Interviewer: The target is an ABM domain-containing protein, with this sequence: MTTPPKPLSLYAFLRPRPERADEVRRILTSFVEPTRQEEGNLQYHLHEHEDGRFFLYEVWRSQEDLDRHNALPHLRAFLDHLPEYLEGSPEGYFDTMLSPYPGSAAEGS

The starting minibinder is: SLKYSIWMLFNILNRIRRLRRRAKRDGLDDLLKKAEDLEKRQEDLIARALKQYNNGIDDEKENKDIDEKVDKIKEELKEAEEKYKEAMQ

Co-folded model of the target and the binder:
């Protein structure tokens, strides 16, 4: 197995304002399928934790692909207004994936 | 308005924090100092952007200054990340 460039792995927790929680769930859910259709997206998984937070796990081919994703107009409509939707700041991490799925090239990260 | 959304600003901060953690773990003192500098600067820019948003202000001069400084941080971060990769070869 060759050692291809590692894809970018990240995750984030978002706590919605209680009065906006249903709207945030709908918005975040609406991002899932379009994001998975983006050329540089390798994984995109939305979760809801019982304490009300949303958890996004993302894997991207490159930082350039993630930057391009975050600049898309439909995302900007939400991302430019995070203080209206969320309590506090989003909590996020970029980390090393130690256990990629088999077939570990860029998409297997 | 700003070139960078609040989300994008935090994304950059998260990249910087990863570099800081990795540089600290691996004993790369020059890179650690660089990452700490970038982190402090990025946190300041996020605070400035949030202040504008929270006060309903869209000052073109302030937006331009924030954007230019974030562009500079992104450039320095990319260079630092490449130095980290070279150090770990």
């Amino acid at each position: 197995m060759t050692t291809p460039p590692k894809p970018l792995s990240l995750y984030a927790f978002l706590r919605p304002r209680p009065e906006r929680a249903d709207e945030v769930r709908r918005i975040l859910t609406s991002f899932v399928e379009p994001t998975r259709q983006e050329e540089g997206n390798l994984q995109y998984h939305l979760h809801e934790h019982e304490d009300g937070r949303f958890f996004l796990y993302e894997v991207w081919r490159s930082q350039e692909d993630l930057d391009r994703h975050n600049a898309l107009p439909h995302l900007r409509a939400f991302l430019d207004h995070l203080p209206e939707y969320l309590e506090g700041s989003p909590e996020g991490y970029f980390d090393t994936m130690l256990s990629p799925y088999p077939g570990s090239a860029a998409e297997g990260s | 308005s700003l070139k960078y959304s609040i989300w994008m600003l935090f994304n950059i901060l998260n990249r910087i924090r990863r570099l800081r953690r990795r540089a600290k773990r691996d004993g790369l003192d020059d890179l650690l100092k660089k990452a700490e500098d970038l982190e402090k600067r990025q946190e300041d820019l996020i605070a400035r952007a949030l202040k504008q948003y929270n006060n309903g202000i869209d000052d073109e001069k302030e937006n331009k200054d924030i954007d230019e400084k974030v562009d500079k941080i992104k450039e320095e971060l990319k260079e630092a990340e490449e130095k980290y990769k070279e150090a770990m070869q």

Designer: Every structure and every effect on binding here comes from a prediction model, so each is presumably a sensible guess, but none is a measurement.

Interviewer: The first candidate is L50V in the binder. What does it do?

Designer: L50, on the binder's second helix, only grazes the target's P83. Predicted affinity falls with valine, so the starting design remains the incumbent. The candidate cannot be placed reliably on the target, and so faint an original contact hardly explains why.

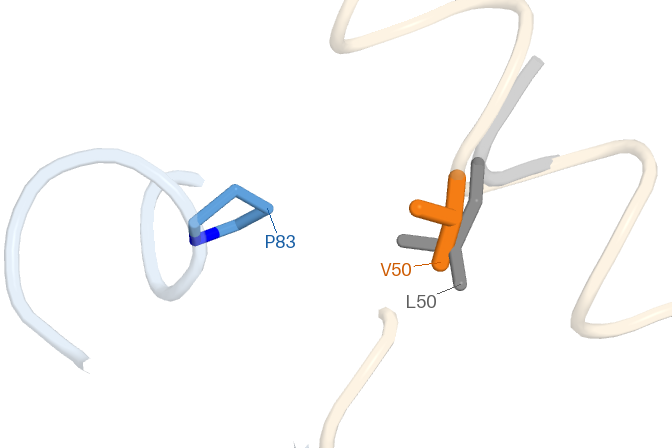
L50V is shown beside target P83, with the old side chain gray, the new one orange and the target's residues blue. These views use one predicted model apiece and draw its polar contacts as dashes; a bond that most other predictions lack is treated as absent in the text.

Interviewer: What about W7R together with R15S?

Designer: Both sit on the binder's first helix. W7 nestles against the target's L14, L79, L82 and P90 and hydrogen-bonds to its N70, while R15 touches target Q63 and F94 and hydrogen-bonds to Q63. The predicted effect is strongly negative, and no dependable binding arrangement emerges. Putting a charge among leucines is probably costly, but the two substitutions cannot be judged separately.

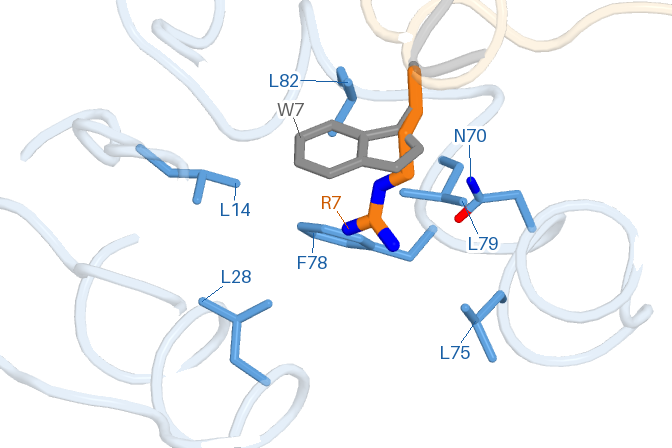
W7R is laid onto the earlier design's pose, among target residues including L14, N70, L79 and L82.

Interviewer: How does R18Y fare?

Designer: R18, farther along that helix, lies against the target's F94 and D95 and hydrogen-bonds to its T96. Predicted affinity rises sharply, making this the incumbent. Tyrosine keeps the same partners, and binder M8 gains contact with target A71. A flat, rigid ring may suit the surface around F94 better than a flexible, charged chain.

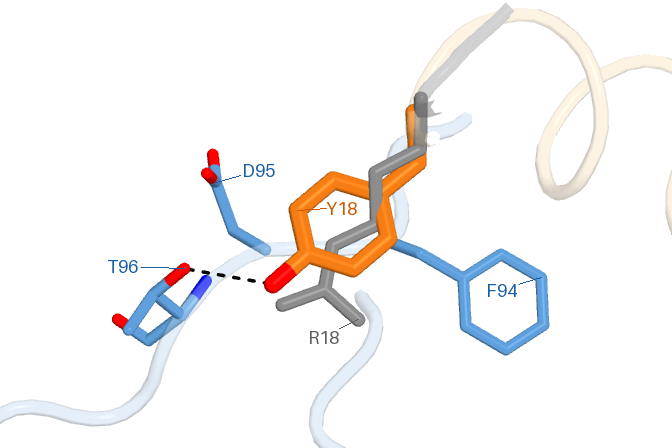
R18Y is shown with target F94, D95 and T96.

Interviewer: With Y18 in place, what does N14S do?

Designer: Binder N14 rests on the target's G92 and F94. The predicted effect is negative, so asparagine stays. Serine hydrogen-bonds to the G92 backbone and still touches F94, and binder W7 reaches target A12. The packing against G92 is gone, however, which suggests that a smaller side chain covers too little of this strand.

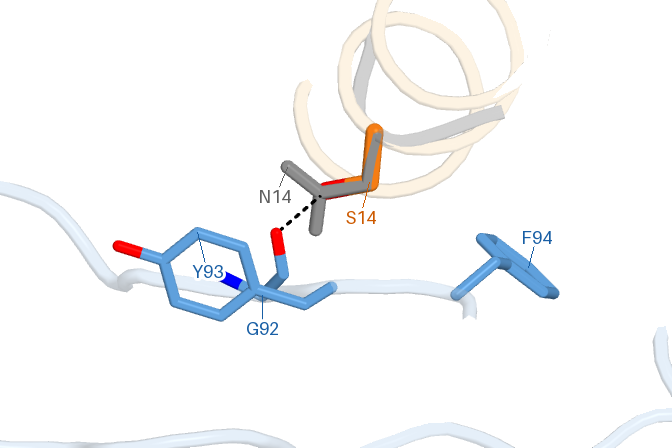
N14S appears beside target G92, Y93 and F94.

Interviewer: And F10A?

Designer: F10, also on the binder's first helix, leans on the target's loop residues S89 and P90. Predicted affinity falls. Alanine makes no lasting contact, and binder I6 and N11 lose touch with target L82 and F94, respectively. A methyl group seems too short to reach the loop.

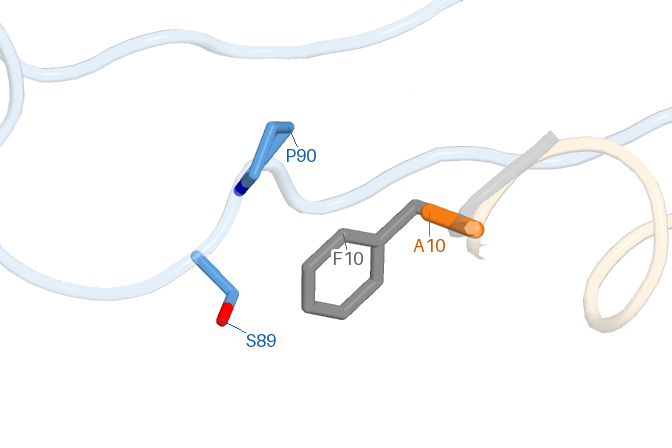
F10A is shown with target S89 and P90.

Interviewer: What happens with F10W?

Designer: It replaces the same phenylalanine against target S89 and P90, and the predicted effect is again negative. Tryptophan retains both contacts, but binder I6 comes away from target L82. The double ring may be bulky enough to disturb the packing nearby.

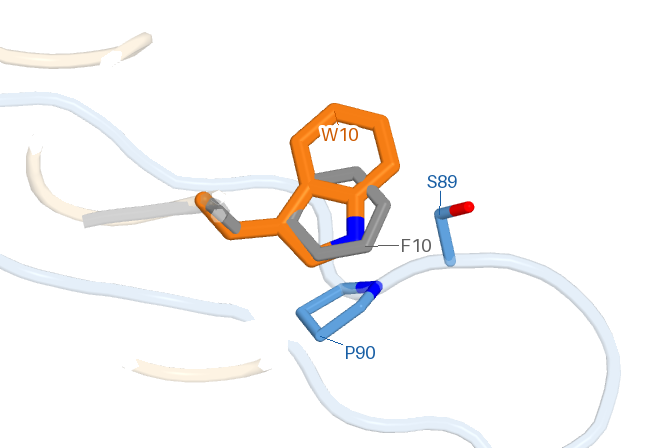
F10W is drawn next to target S89 and P90.

Interviewer: How about R15W?

Designer: Binder R15 hydrogen-bonds to target Q63 and lies along both Q63 and F94. Predicted affinity falls steeply. Tryptophan keeps only F94, and the binder shifts: its S5 leaves target R76, its N11 leaves target F94, and its K74 loses a salt bridge to target D67. Arginine's slender chain and polar tip probably help set the binder's position in a way a broad ring cannot.

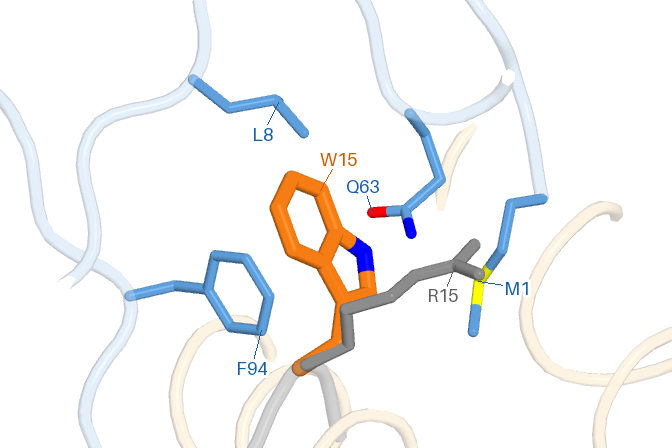
R15W is shown with target M1, L8, Q63 and F94.

Interviewer: What comes of F10I?

Designer: The incumbent still has phenylalanine on target S89 and P90. Predicted affinity is about the same with isoleucine, and F10 is retained. Isoleucine touches only P90, so a moderately sized hydrophobic group against the proline appears sufficient, even without an aromatic ring.

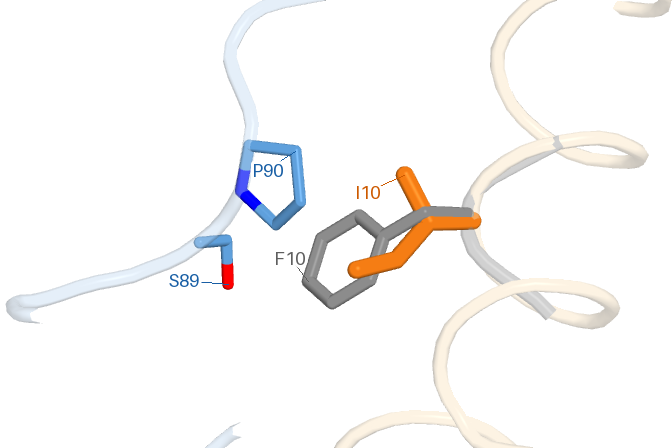
F10I appears with target S89 and P90.

Interviewer: And the R21N candidate?

Designer: In the incumbent, binder R21 hydrogen-bonds to the backbone of target F94 and forms a salt bridge with target D95. The predicted effect is negative. Asparagine holds no consistent contact with the target, presumably because it lacks both the reach and the positive charge that complements the aspartate.

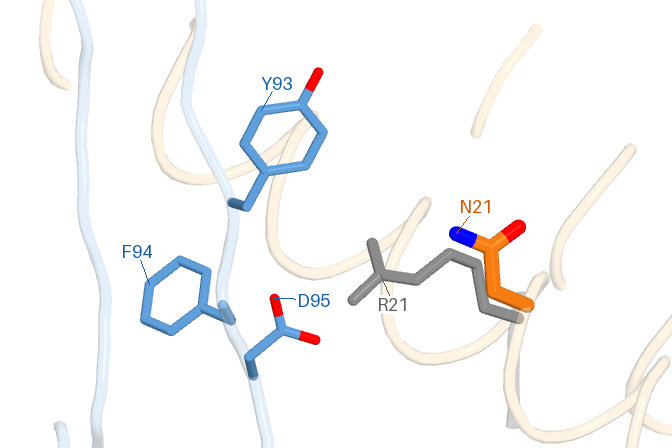
R21N is shown near target Y93, F94 and D95.

Interviewer: What does N14Y do?

Designer: It replaces the asparagine resting on target G92 and F94. Predicted affinity rises, and Y14 joins Y18 in the incumbent. Tyrosine keeps both contacts and hydrogen-bonds to the target backbone at P90 and G92. Binder W7 gains target A12, while binder N11 loses F94. Glycine has no side chain, so it plausibly leaves room for a ring to lie close against the strand.

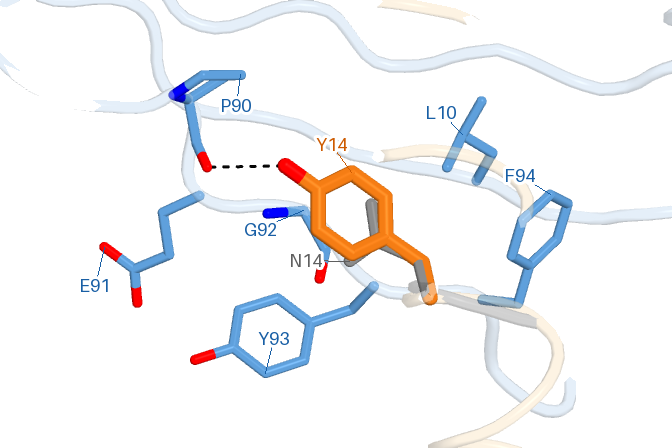
N14Y is drawn with target L10 and the stretch from P90 to F94.

Interviewer: On that background, how does F10Y compare?

Designer: Binder F10 still meets target S89 and P90. The predicted effect is essentially neutral, so the incumbent stands. Tyrosine touches the same pair, binder I6 trades target L82 for P83, and binder W7 loses target A12. The added hydroxyl seems to bring no net benefit.

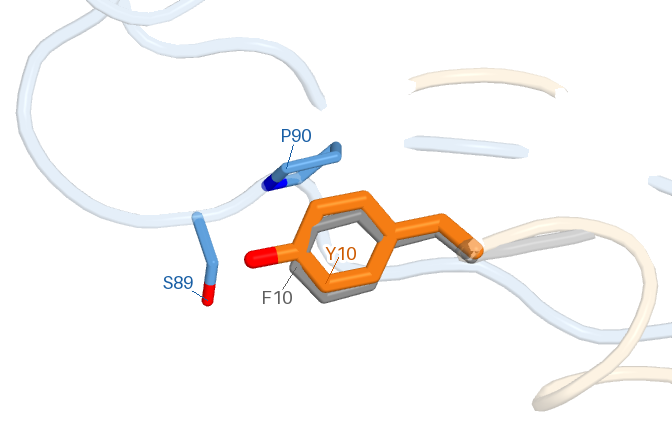
F10Y is shown beside target S89 and P90.

Interviewer: What about F10Y combined with Y14W?

Designer: Binder F10 contacts target S89 and P90, while Y14 covers target G92 and F94 and bonds to the backbone at P90 and G92. The predicted effect is positive, and both substitutions are carried forward. Y10 keeps the loop contacts. W14 gives up the hydrogen bonds but spreads across the target's A12, P90, E91, G92 and F94. Binder I6 adds target P83, and binder W7 loses A12.

Since F10Y alone changes little, tryptophan is the likely source of the gain, at least alongside Y10. Across serine, asparagine, tyrosine and tryptophan, covering surface seems to matter more at position 14 than hydrogen bonding.

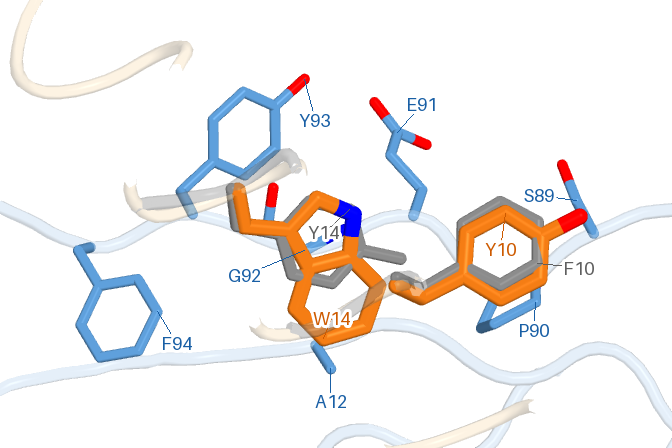
Y14W and F10Y are shown with target A12 and the stretch from S89 to F94.

Interviewer: How does K3R turn out?

Designer: K3, in the binder's opening loop, hydrogen-bonds through its backbone to target R76. Predicted affinity holds roughly level, and lysine stays. Arginine makes the same bond, as one would expect of an interaction that does not use the binder's side chain.

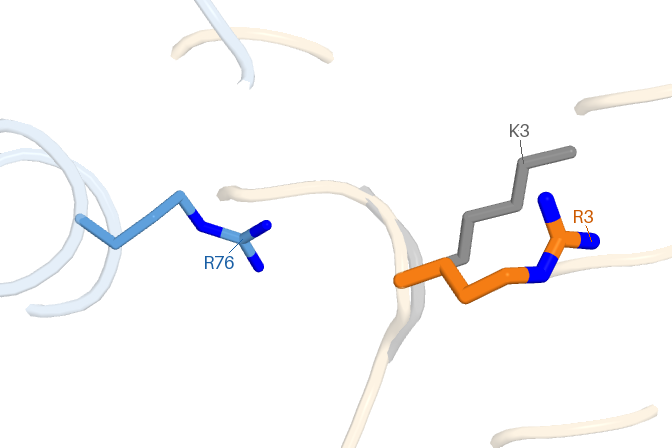
K3R appears next to target R76.

Interviewer: And Y18H?

Designer: Binder Y18 lies against target F94 and D95 and hydrogen-bonds to both the backbone and side chain of target T96. Predicted affinity hardly changes, so tyrosine is kept. Histidine preserves the F94 and D95 contacts without either bond. Given that arginine bonds to T96 yet fares much worse than tyrosine, the ring is probably what counts.

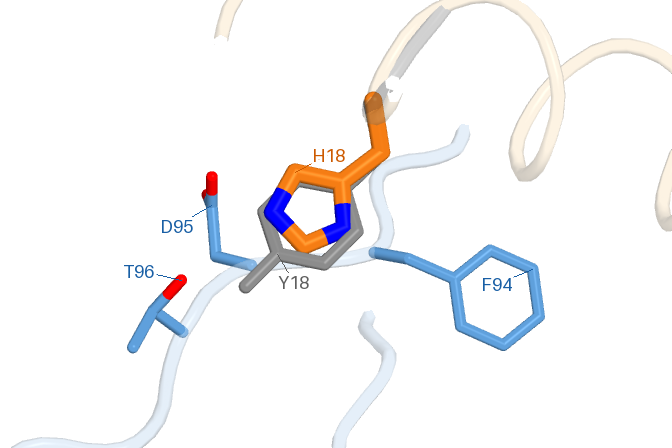
Y18H is drawn with target F94, D95 and T96.

Interviewer: What happens with Y10H?

Designer: Binder Y10 sits against target S89 and P90. The predicted effect is about neutral, leaving the incumbent in place. Histidine keeps both contacts and adds a hydrogen bond to S89, while binder I6 loses target P83. This fits a position that cares more about size than exact chemistry.

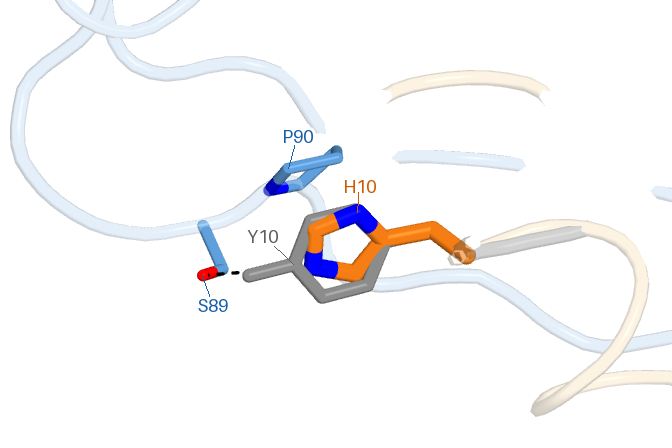
Y10H is shown with target S89 and P90.

Interviewer: How do Y18E and R21Y fare together?

Designer: Binder Y18 touches target F94 and D95 and bonds to T96, while binder R21 engages the F94 backbone and pairs with the charge of D95. Predicted affinity falls a long way. E18 touches only F94, and Y21 finds no stable partner. Elsewhere, binder W7 reaches target A12, and binder Y10 and R22 hydrogen-bond to target S89 and T96, respectively, but binder I6 loses target P83. Removing the ring at 18 and the salt bridge, while putting a negative charge near D95, could all contribute, and their shares cannot be separated.

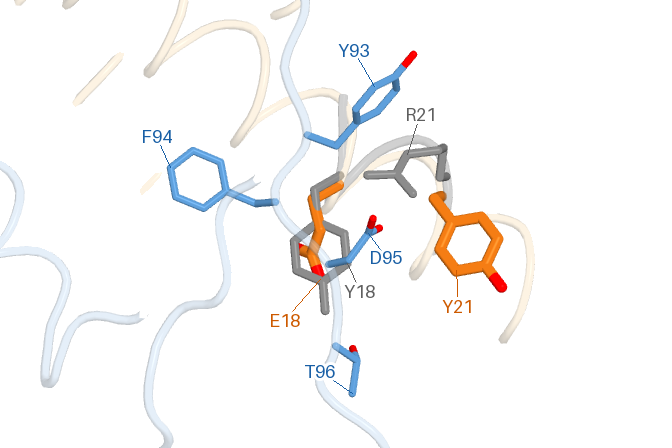
Y18E and R21Y are shown with target Y93, F94, D95 and T96.

Interviewer: Which design is best overall?

Designer: It is the incumbent carrying F10Y, N14W and R18Y relative to the start. Its predicted affinity is far higher than the starting design's, and its interface is modelled with confidence.

Its sequence is: SLKYSIWMLYNILWRIRYLRRRAKRDGLDDLLKKAEDLEKRQEDLIARALKQYNNGIDDEKENKDIDEKVDKIKEELKEAEEKYKEAMQ

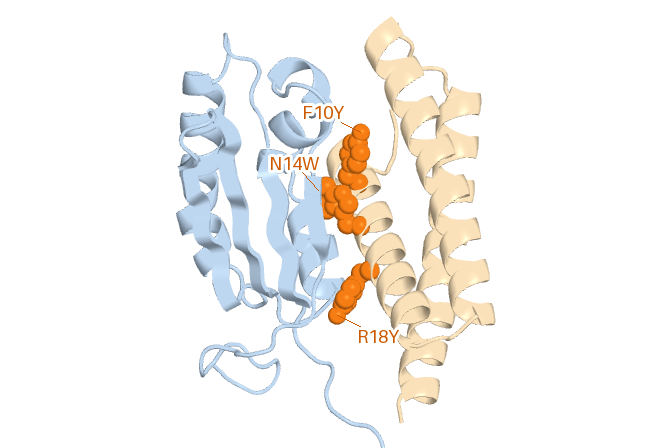
The whole final complex is shown with the target pale blue, the binder pale orange and the side chains that differ from the start as orange spheres.

Interviewer: So what does this target want from a binder?

Designer: The predictions favor a first helix that lays rings along the target's stretch from P90 to T96. Binder position 14 does best with a large aromatic, especially tryptophan, and position 18 with tyrosine or histidine. Position 10 accepts phenylalanine, tyrosine, histidine or isoleucine against target P90.

They also favor keeping binder R15 for target Q63 and binder R21 for target D95. Binder W7 occupies the target's leucine-rich patch and looks worth keeping, though it is never changed alone. Further support comes from the binder's opening loop at target R76, its Y53 at target H81, P83 and E84, and its K74 at target D67, although substitutions at 53 and 74 are untested.

The predictions argue against alanine or tryptophan at binder position 10, serine at 14, tryptophan at 15, asparagine at 21 and valine at 50, and against pairing W7R with R15S or Y18E with R21Y.